Scientist: The target is a bacterial tetratricopeptide repeat protein, possibly just one domain of it. Its sequence is: MSTETHTNASEEPVQASVSLGVADLLKEGDGLAREKKWSEALERYRAAVAFEPANAHIHFLIGSCHFKLNEGPQAREALFRAVSLDPANEKIRTWIYRITGMYPGGQVPEA

The starting design, a helical minibinder, is: HLSEEEKIVAKGRKLLEEREKLEKEEEEGGGEGAVFSPETAAILKKETEIFLDNYEYYINRIKDPKIREEFREVHKELAKLAL

Predicted complex (target, then binder):
């Protein structure tokens, strides 16, 4: 049996629903971050990353919140995960350098 | 007169002070009596990025451990505001 017709018809609504959920969480987190409510913003970003665990941008936002909270180890972990997921992202590479001073060559530590 | 190391930290502290004023003005919407125009705000933000991007240059020129610790703290706080 051919699978081509079934694939096109059945998956679009699910994709849109997942995207709206993450987008809403990120919007809420961004608003909280603008109010400098870093812990609450972090909660929203962590919920968002559960839906999109390979989204480098969400990991970057998580790392930024940890940095604002003076939680250095957690900030470094999230930022390095972000750069691992999107190594060519200039914004992520720039901010890792500015925050840590440890990332001049684009290498990402395994741990 | 300030040493070279002290001048580096003083530059960072001045940027930090000015950035704190700018962030407060932008949060409050500016208005009459605002210190920063859009042009001067852009210059300050650019100067901040340049300062942050030169971390290795500055830290390698600071030998006194207490001054190095102060520089690291100033750099961290400035990065928090710029991020």
């Amino acid at each position: 049996m051919s699978t081509e017709t079934h694939t096109n018809a059945s998956e679009e609504p699910v994709q849109a629903s997942v995207s709206l959920g993450v987008a809403d969480l990120l919007k809420e987190g961004d608003g909280l971050a603008r109010e400098k409510k870093w812990s609450e913003a972090l909660e929203r970003y962590r919920a968002a990353v559960a839906f999109e665990p390979a989204n480098a941008h969400i990991h970057f936002l998580i790392g930024s919140c940890h940095f604002k909270l003076n939680e250095g180890p957690q900030a470094r972990e999230a930022l390095f995960r972000a750069v691992s997921l999107d190594p060519a992202n200039e914004k992520i590479r720039t901010w890792i350098y500015r925050i840590t001073g440890m990332y001049p060559g684009g290498q990402v530590p395994e741990a | 007169h300030l040493s070279e190391e002290e001048k580096i930290v003083a530059k960072g502290r001045k940027l930090l002070e000015e950035r704190e004023k700018l962030e407060k003005e932008e949060e409050e919407g500016g208005g009459e009596g605002a210190v920063f125009s859009p042009e001067t705000a852009a210059i300050l933000k650019k100067e901040t990025e340049i300062f942050l991007d030169n971390y290795e240059y500055y830290i390698n020129r600071i030998k006194d451990p207490k001054i190095r610790e102060e520089f690291r703290e100033v750099h961290k706080e400035l990065a928090k505001l710029a991020l």

Where is the site?

Colleague: Mostly on target helices bearing Phe60, Ser64, Phe67, Lys68, Trp95, Tyr97 and Arg98, with Lys36, Asn70 and Gly101 in loops. Every structure here, and every verdict on binding, is computed rather than measured.

Scientist: The first trial changes the binder's Glu23 to Asp, Asp53 to Asn and Lys76 to His. Glu23, in helix 1, has no steady contact. Asp53, in helix 2, bonds to target Tyr97 and Arg98, and Lys76, in helix 3, rests on target Phe67. Good or bad for binding?

Colleague: Predicted to be very bad, with no reliable pose. Losing Asp53's salt bridge to Arg98 might contribute, but the three changes can't be separated.

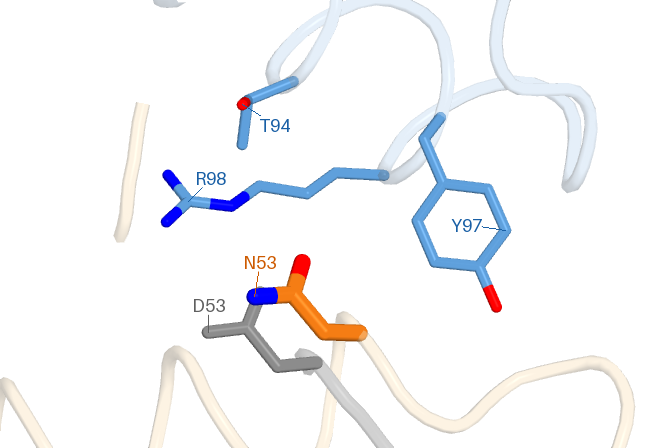
Asp53 to Asn near target Tyr97 and Arg98, with the old side chain gray, the new one orange and target residues blue. These views use one predicted model apiece and draw its polar contacts as dashes; some don't hold up in repeat predictions, and the text doesn't count them.

Scientist: Glu56, in helix 2, lies against target Tyr97, while Arg68 has no steady partner. Can Glu56 to Asn with Arg68 to Lys out-bind the start?

Colleague: No, the prediction is a tie. Asn56 keeps the packing and adds a backbone hydrogen bond with Tyr97, Lys68 stays uninvolved, and neither is kept.

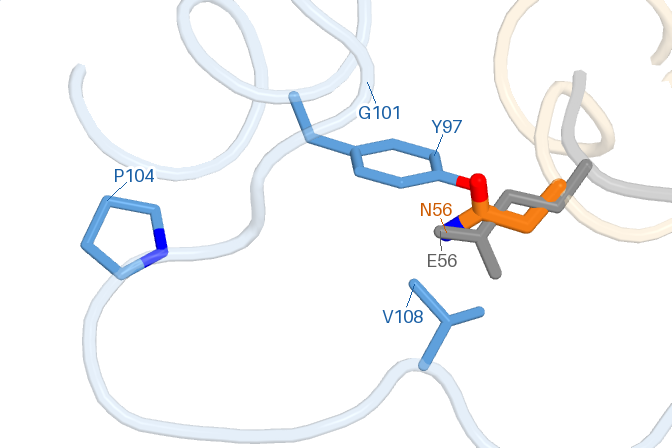
Glu56 to Asn near target Tyr97 and Gly101.

Scientist: Tyr55 touches target Gly101, and Lys76 and Ala79 touch target Phe67. How do Tyr55 to Ala, Lys76 to Glu and Ala79 to Phe affect the bound state?

Colleague: It is predicted to be greatly destabilised, without a convincing pose. An acid and a bulky ring may both sit poorly against Phe67, though neither is isolated.

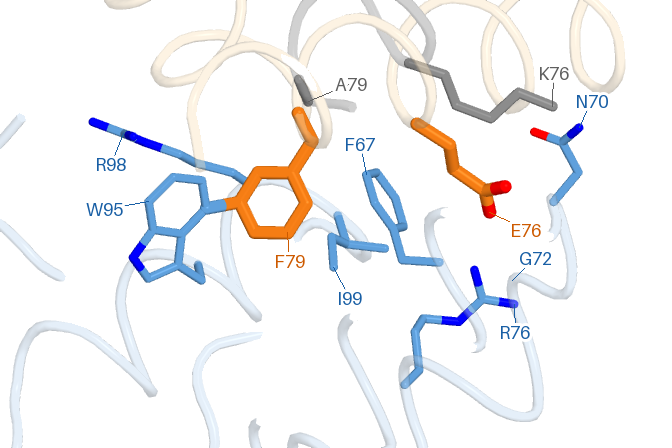
Ala79 to Phe and Lys76 to Glu near target Phe67.

Scientist: Glu28, in helix 1, makes no lasting contact. Would Glu28 to Ala be worth keeping?

Colleague: No, predicted binding declines and the pose becomes uncertain. The contacts don't explain why.

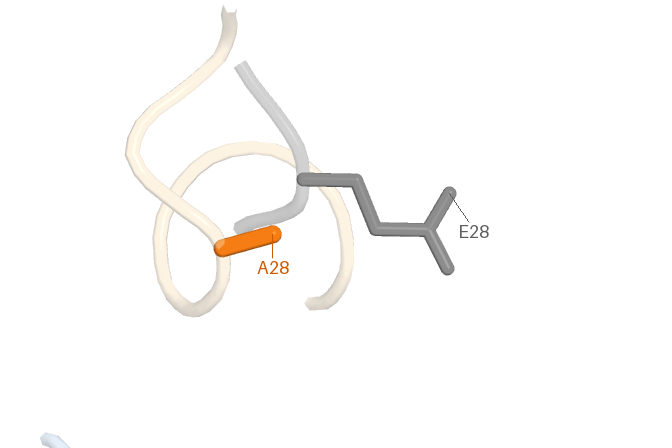
Glu28 to Ala, with no target residue close enough to draw.

Scientist: Does Tyr55 to Leu alone, replacing the helix 2 ring that meets target Gly101, weaken or strengthen binding?

Colleague: It weakens predicted binding, leaving no dependable pose. Perhaps this design relies on that contact.

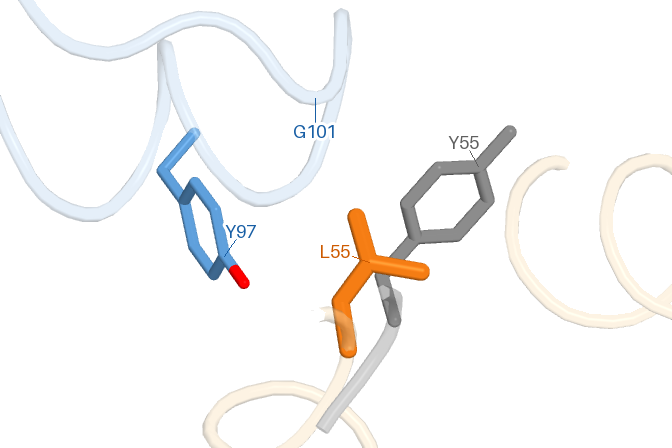
Tyr55 to Leu near target Tyr97 and Gly101.

Scientist: Glu23 has no regular partner, Glu49 in helix 2 leans on target Arg98, and Lys76 on target Phe67. With Glu23 to Asp, Glu49 to Asp and Lys76 to Leu, would the binder hold more firmly?

Colleague: Yes, more firmly in the model, and this becomes the current lead. Asp23 forms a salt bridge with target Lys36, Asp49 adds one with Arg98, and Leu76 gives Phe67 a nonpolar neighbour. Each could help, but none earns the credit alone.

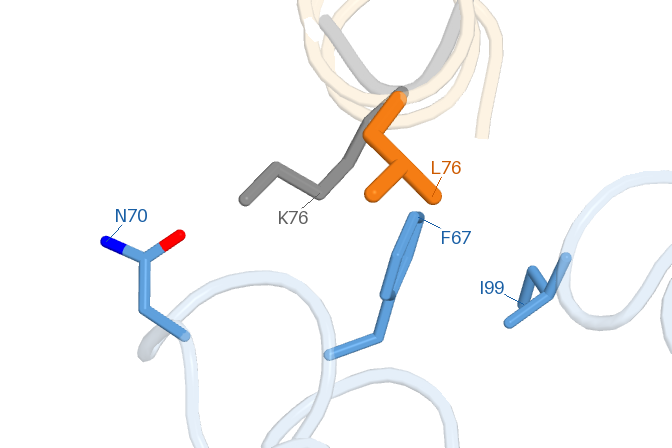
Lys76 to Leu near target Phe67.

Scientist: In the current lead, Tyr55 still touches target Gly101. Is Tyr55 to Leu good or bad here?

Colleague: Very good, by prediction, and it is carried forward. Leu55 packs against target Tyr97 instead, a suitable surface for a hydrophobic side chain. Since the same change hurts the starting design, it probably needs support from one or more of the three just adopted.

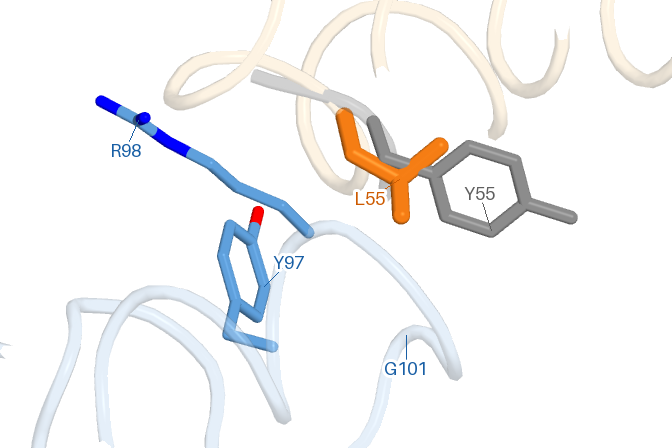
Tyr55 to Leu near target Tyr97, Arg98 and Gly101.

Scientist: Leu76 meets target Phe67, and Leu83, at the binder's tail, nestles among target Ser64, Phe67, Lys68 and Trp95. Can Leu76 to Phe with Leu83 to Asn out-bind the current lead?

Colleague: No, it is predicted to fall far short, with no trustworthy pose. A polar amide may suit that aromatic pocket poorly, but either change could be responsible.

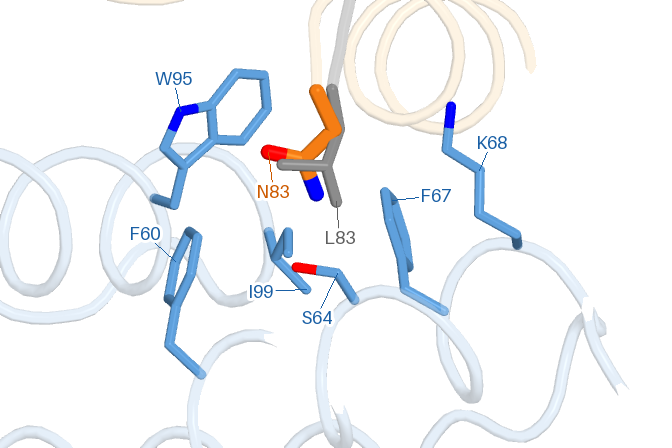
Leu83 to Asn, overlaid on the earlier design's pose, near target Phe67 and Trp95.

Scientist: What does Leu76 to Phe alone, at that contact with target Phe67, do to the bound state?

Colleague: It sharply destabilises the modelled complex, which has no clear pose. This change is enough by itself, perhaps because a rigid ring cannot fit where leucine does.

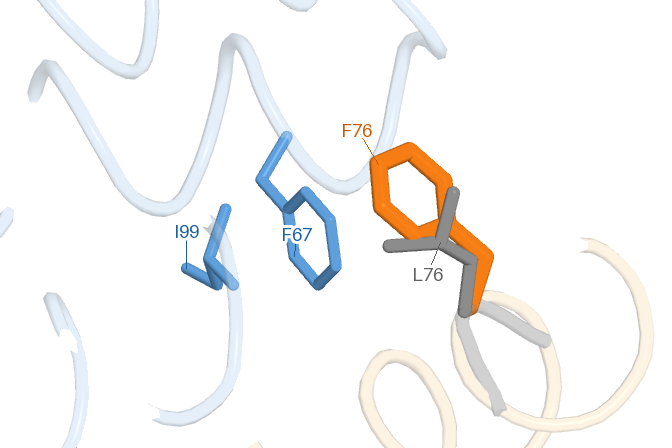
Leu76 to Phe near target Phe67 and Ile99.

Scientist: Would Leu83 to Arg, in the pocket by target Phe67 and Trp95, be worth keeping?

Colleague: No, predicted binding drops steeply and no credible pose remains. A long, positively charged side chain probably suits neither the nonpolar pocket nor target Lys68 beside it.

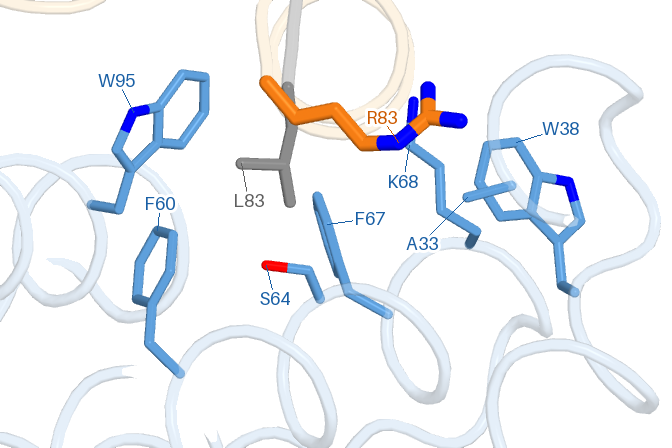
Leu83 to Arg, overlaid on the earlier design's pose, near target Phe67, Lys68 and Trp95.

Scientist: In helix 3, Ala79 and Lys80 touch target Phe67. Lys80 also hydrogen bonds with target Lys68 and Asn70, while Leu81 only grazes Lys68. Do Ala79 to Val, Lys80 to Arg and Leu81 to Trp weaken or strengthen binding?

Colleague: They greatly weaken predicted binding, and the pose is unresolved. All three add bulk, so crowding is plausible, with no single culprit identified.

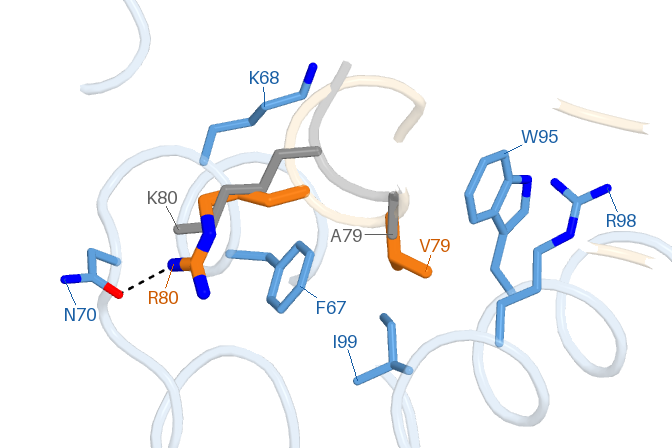
Lys80 to Arg and Ala79 to Val near target Phe67, Lys68 and Asn70.

Scientist: Glu28 still has no steady contact, and Glu56 now both packs and hydrogen bonds with target Tyr97. Would Glu28 to Ala with Glu56 to Asn give a firmer hold?

Colleague: Yes, the computed hold is firmer, and both join the current lead. Asn56 keeps those contacts and adds a hydrogen bond to target Gly101's backbone, which suits an amide. Binder Leu52 gains contact with target Trp95, while Ala28 stays out of the interface. Neither change brings a gain in its earlier trial, so context seems to matter, and the credit can't be divided.

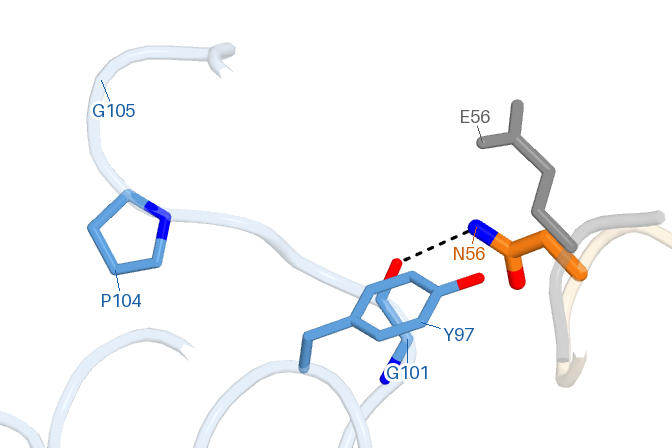
Glu56 to Asn near target Tyr97 and Gly101.

Scientist: Phe51 and Asn60, in the binder's helix 2, have no stable target contacts. Phe51 to Tyr with Asn60 to Ala: good or bad?

Colleague: Neither, according to the prediction. The replacements don't engage the target either, which probably explains it, and the current lead stands.

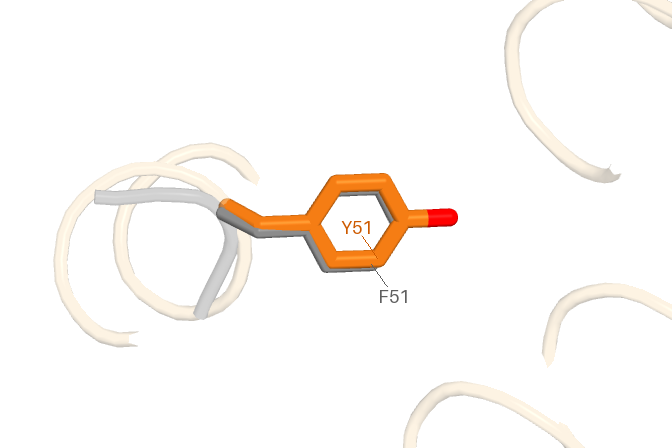
Phe51 to Tyr, with no target residue close enough to draw.

Scientist: Glu27, in helix 1, forms a salt bridge with target Lys36. Asp53 forms one with target Arg98 and a backbone hydrogen bond with Tyr97. Can Glu27 to Asp with Asp53 to Asn out-bind the current lead?

Colleague: No, they tie in the model and aren't adopted. Asp27 keeps its bridge, and Asn53 keeps the Tyr97 bond while hydrogen bonding to Arg98, though binder Leu52 loses Trp95. So the charge at 53 looks dispensable here, perhaps because Asp49 also pairs with Arg98.

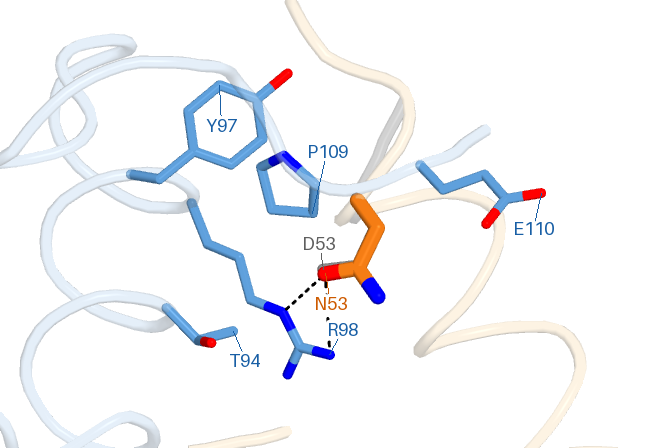
Asp53 to Asn near target Tyr97 and Arg98.

Scientist: How about Asp53 to Tyr, at those same contacts with target Tyr97 and Arg98? What happens to the bound state?

Colleague: It is heavily destabilised in the prediction, with no settled pose. Since asparagine can be tolerated, size is a likelier problem than lost charge.

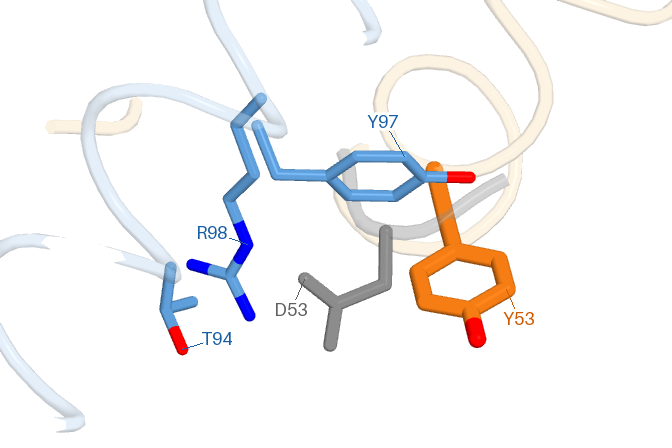
Asp53 to Tyr near target Thr94, Tyr97 and Arg98.

Scientist: Asp49 pairs with target Arg98, Asn54 brushes target Tyr97, and Leu83 fills its pocket, now including target Phe60. Would Asp49 to Thr, Asn54 to Phe and Leu83 to Thr be worth keeping?

Colleague: No, expected binding falls a long way, without a reliable pose. Removing a salt bridge and shrinking the pocket residue could both cost, and the new ring's role is unknown.

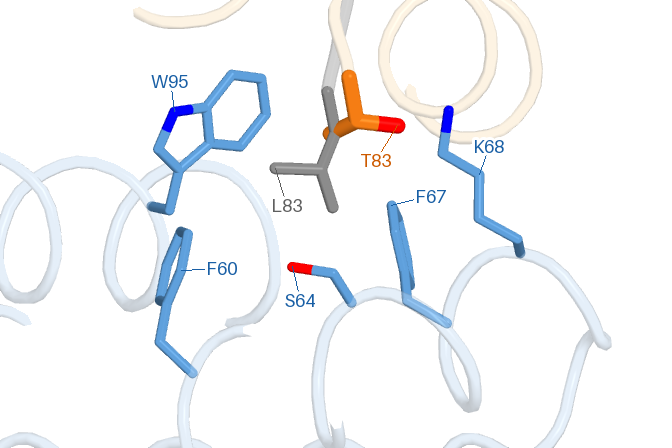
Leu83 to Thr, overlaid on the earlier design's pose, near target Phe60, Phe67 and Trp95.

Scientist: Glu27 pairs with target Lys36, and Ala79 lies against target Phe67. Do Glu27 to Tyr and Ala79 to Tyr weaken or strengthen binding?

Colleague: They weaken it severely in the model, and no convincing pose emerges. Every variant that enlarges Ala79 fares badly, suggesting tight space, but each carries other changes, here the loss of an acid facing Lys36.

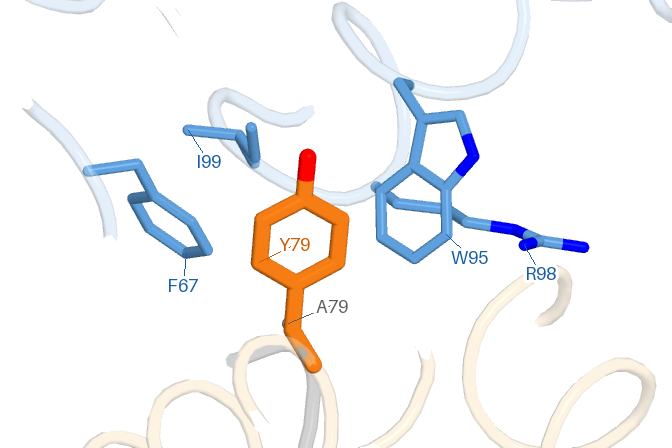
Ala79 to Tyr near target Phe67 and Trp95.

Scientist: Which design is best overall?

Colleague: The one carrying Glu23 to Asp, Glu28 to Ala, Glu49 to Asp, Tyr55 to Leu, Glu56 to Asn and Lys76 to Leu. It is predicted to bind far better than the start, with a confidently modelled interface. Its sequence is: HLSEEEKIVAKGRKLLEEREKLDKEEEAGGGEGAVFSPETAAILKKETDIFLDNLNYYINRIKDPKIREEFREVHLELAKLAL

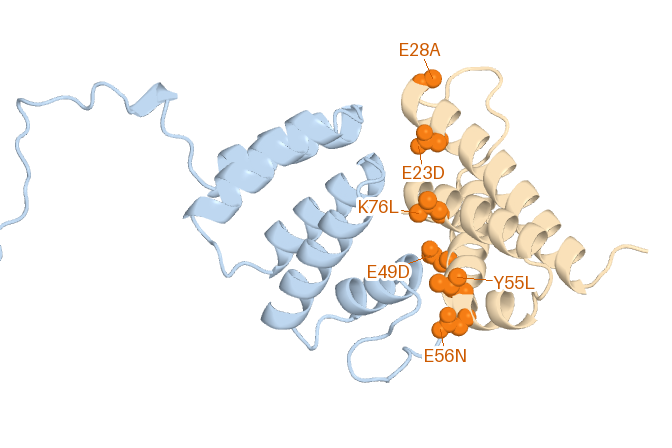
The final complex, target pale blue and binder pale orange, with side chains that differ from the start as orange spheres.

Scientist: So what does this target want from a binder?

Colleague: The predictions favor nonpolar packing flanked by acids. Around target Phe67 and Trp95, that means binder Leu76 and Leu83, small Ala79 and Ala82, and Lys80 reaching target Asn70. Target Arg98 takes Asp49, Leu52 and a compact polar residue at 53, with binder His75 bonding to its backbone. Target Lys36 pairs with acids at 23 and 27. With those contacts in place, Leu55 and Asn56 suit target Tyr97. The predictions disfavor rings at binder positions 53 and 76 and arginine at 83 and, less certainly, added bulk at 79 or small polar residues at 83.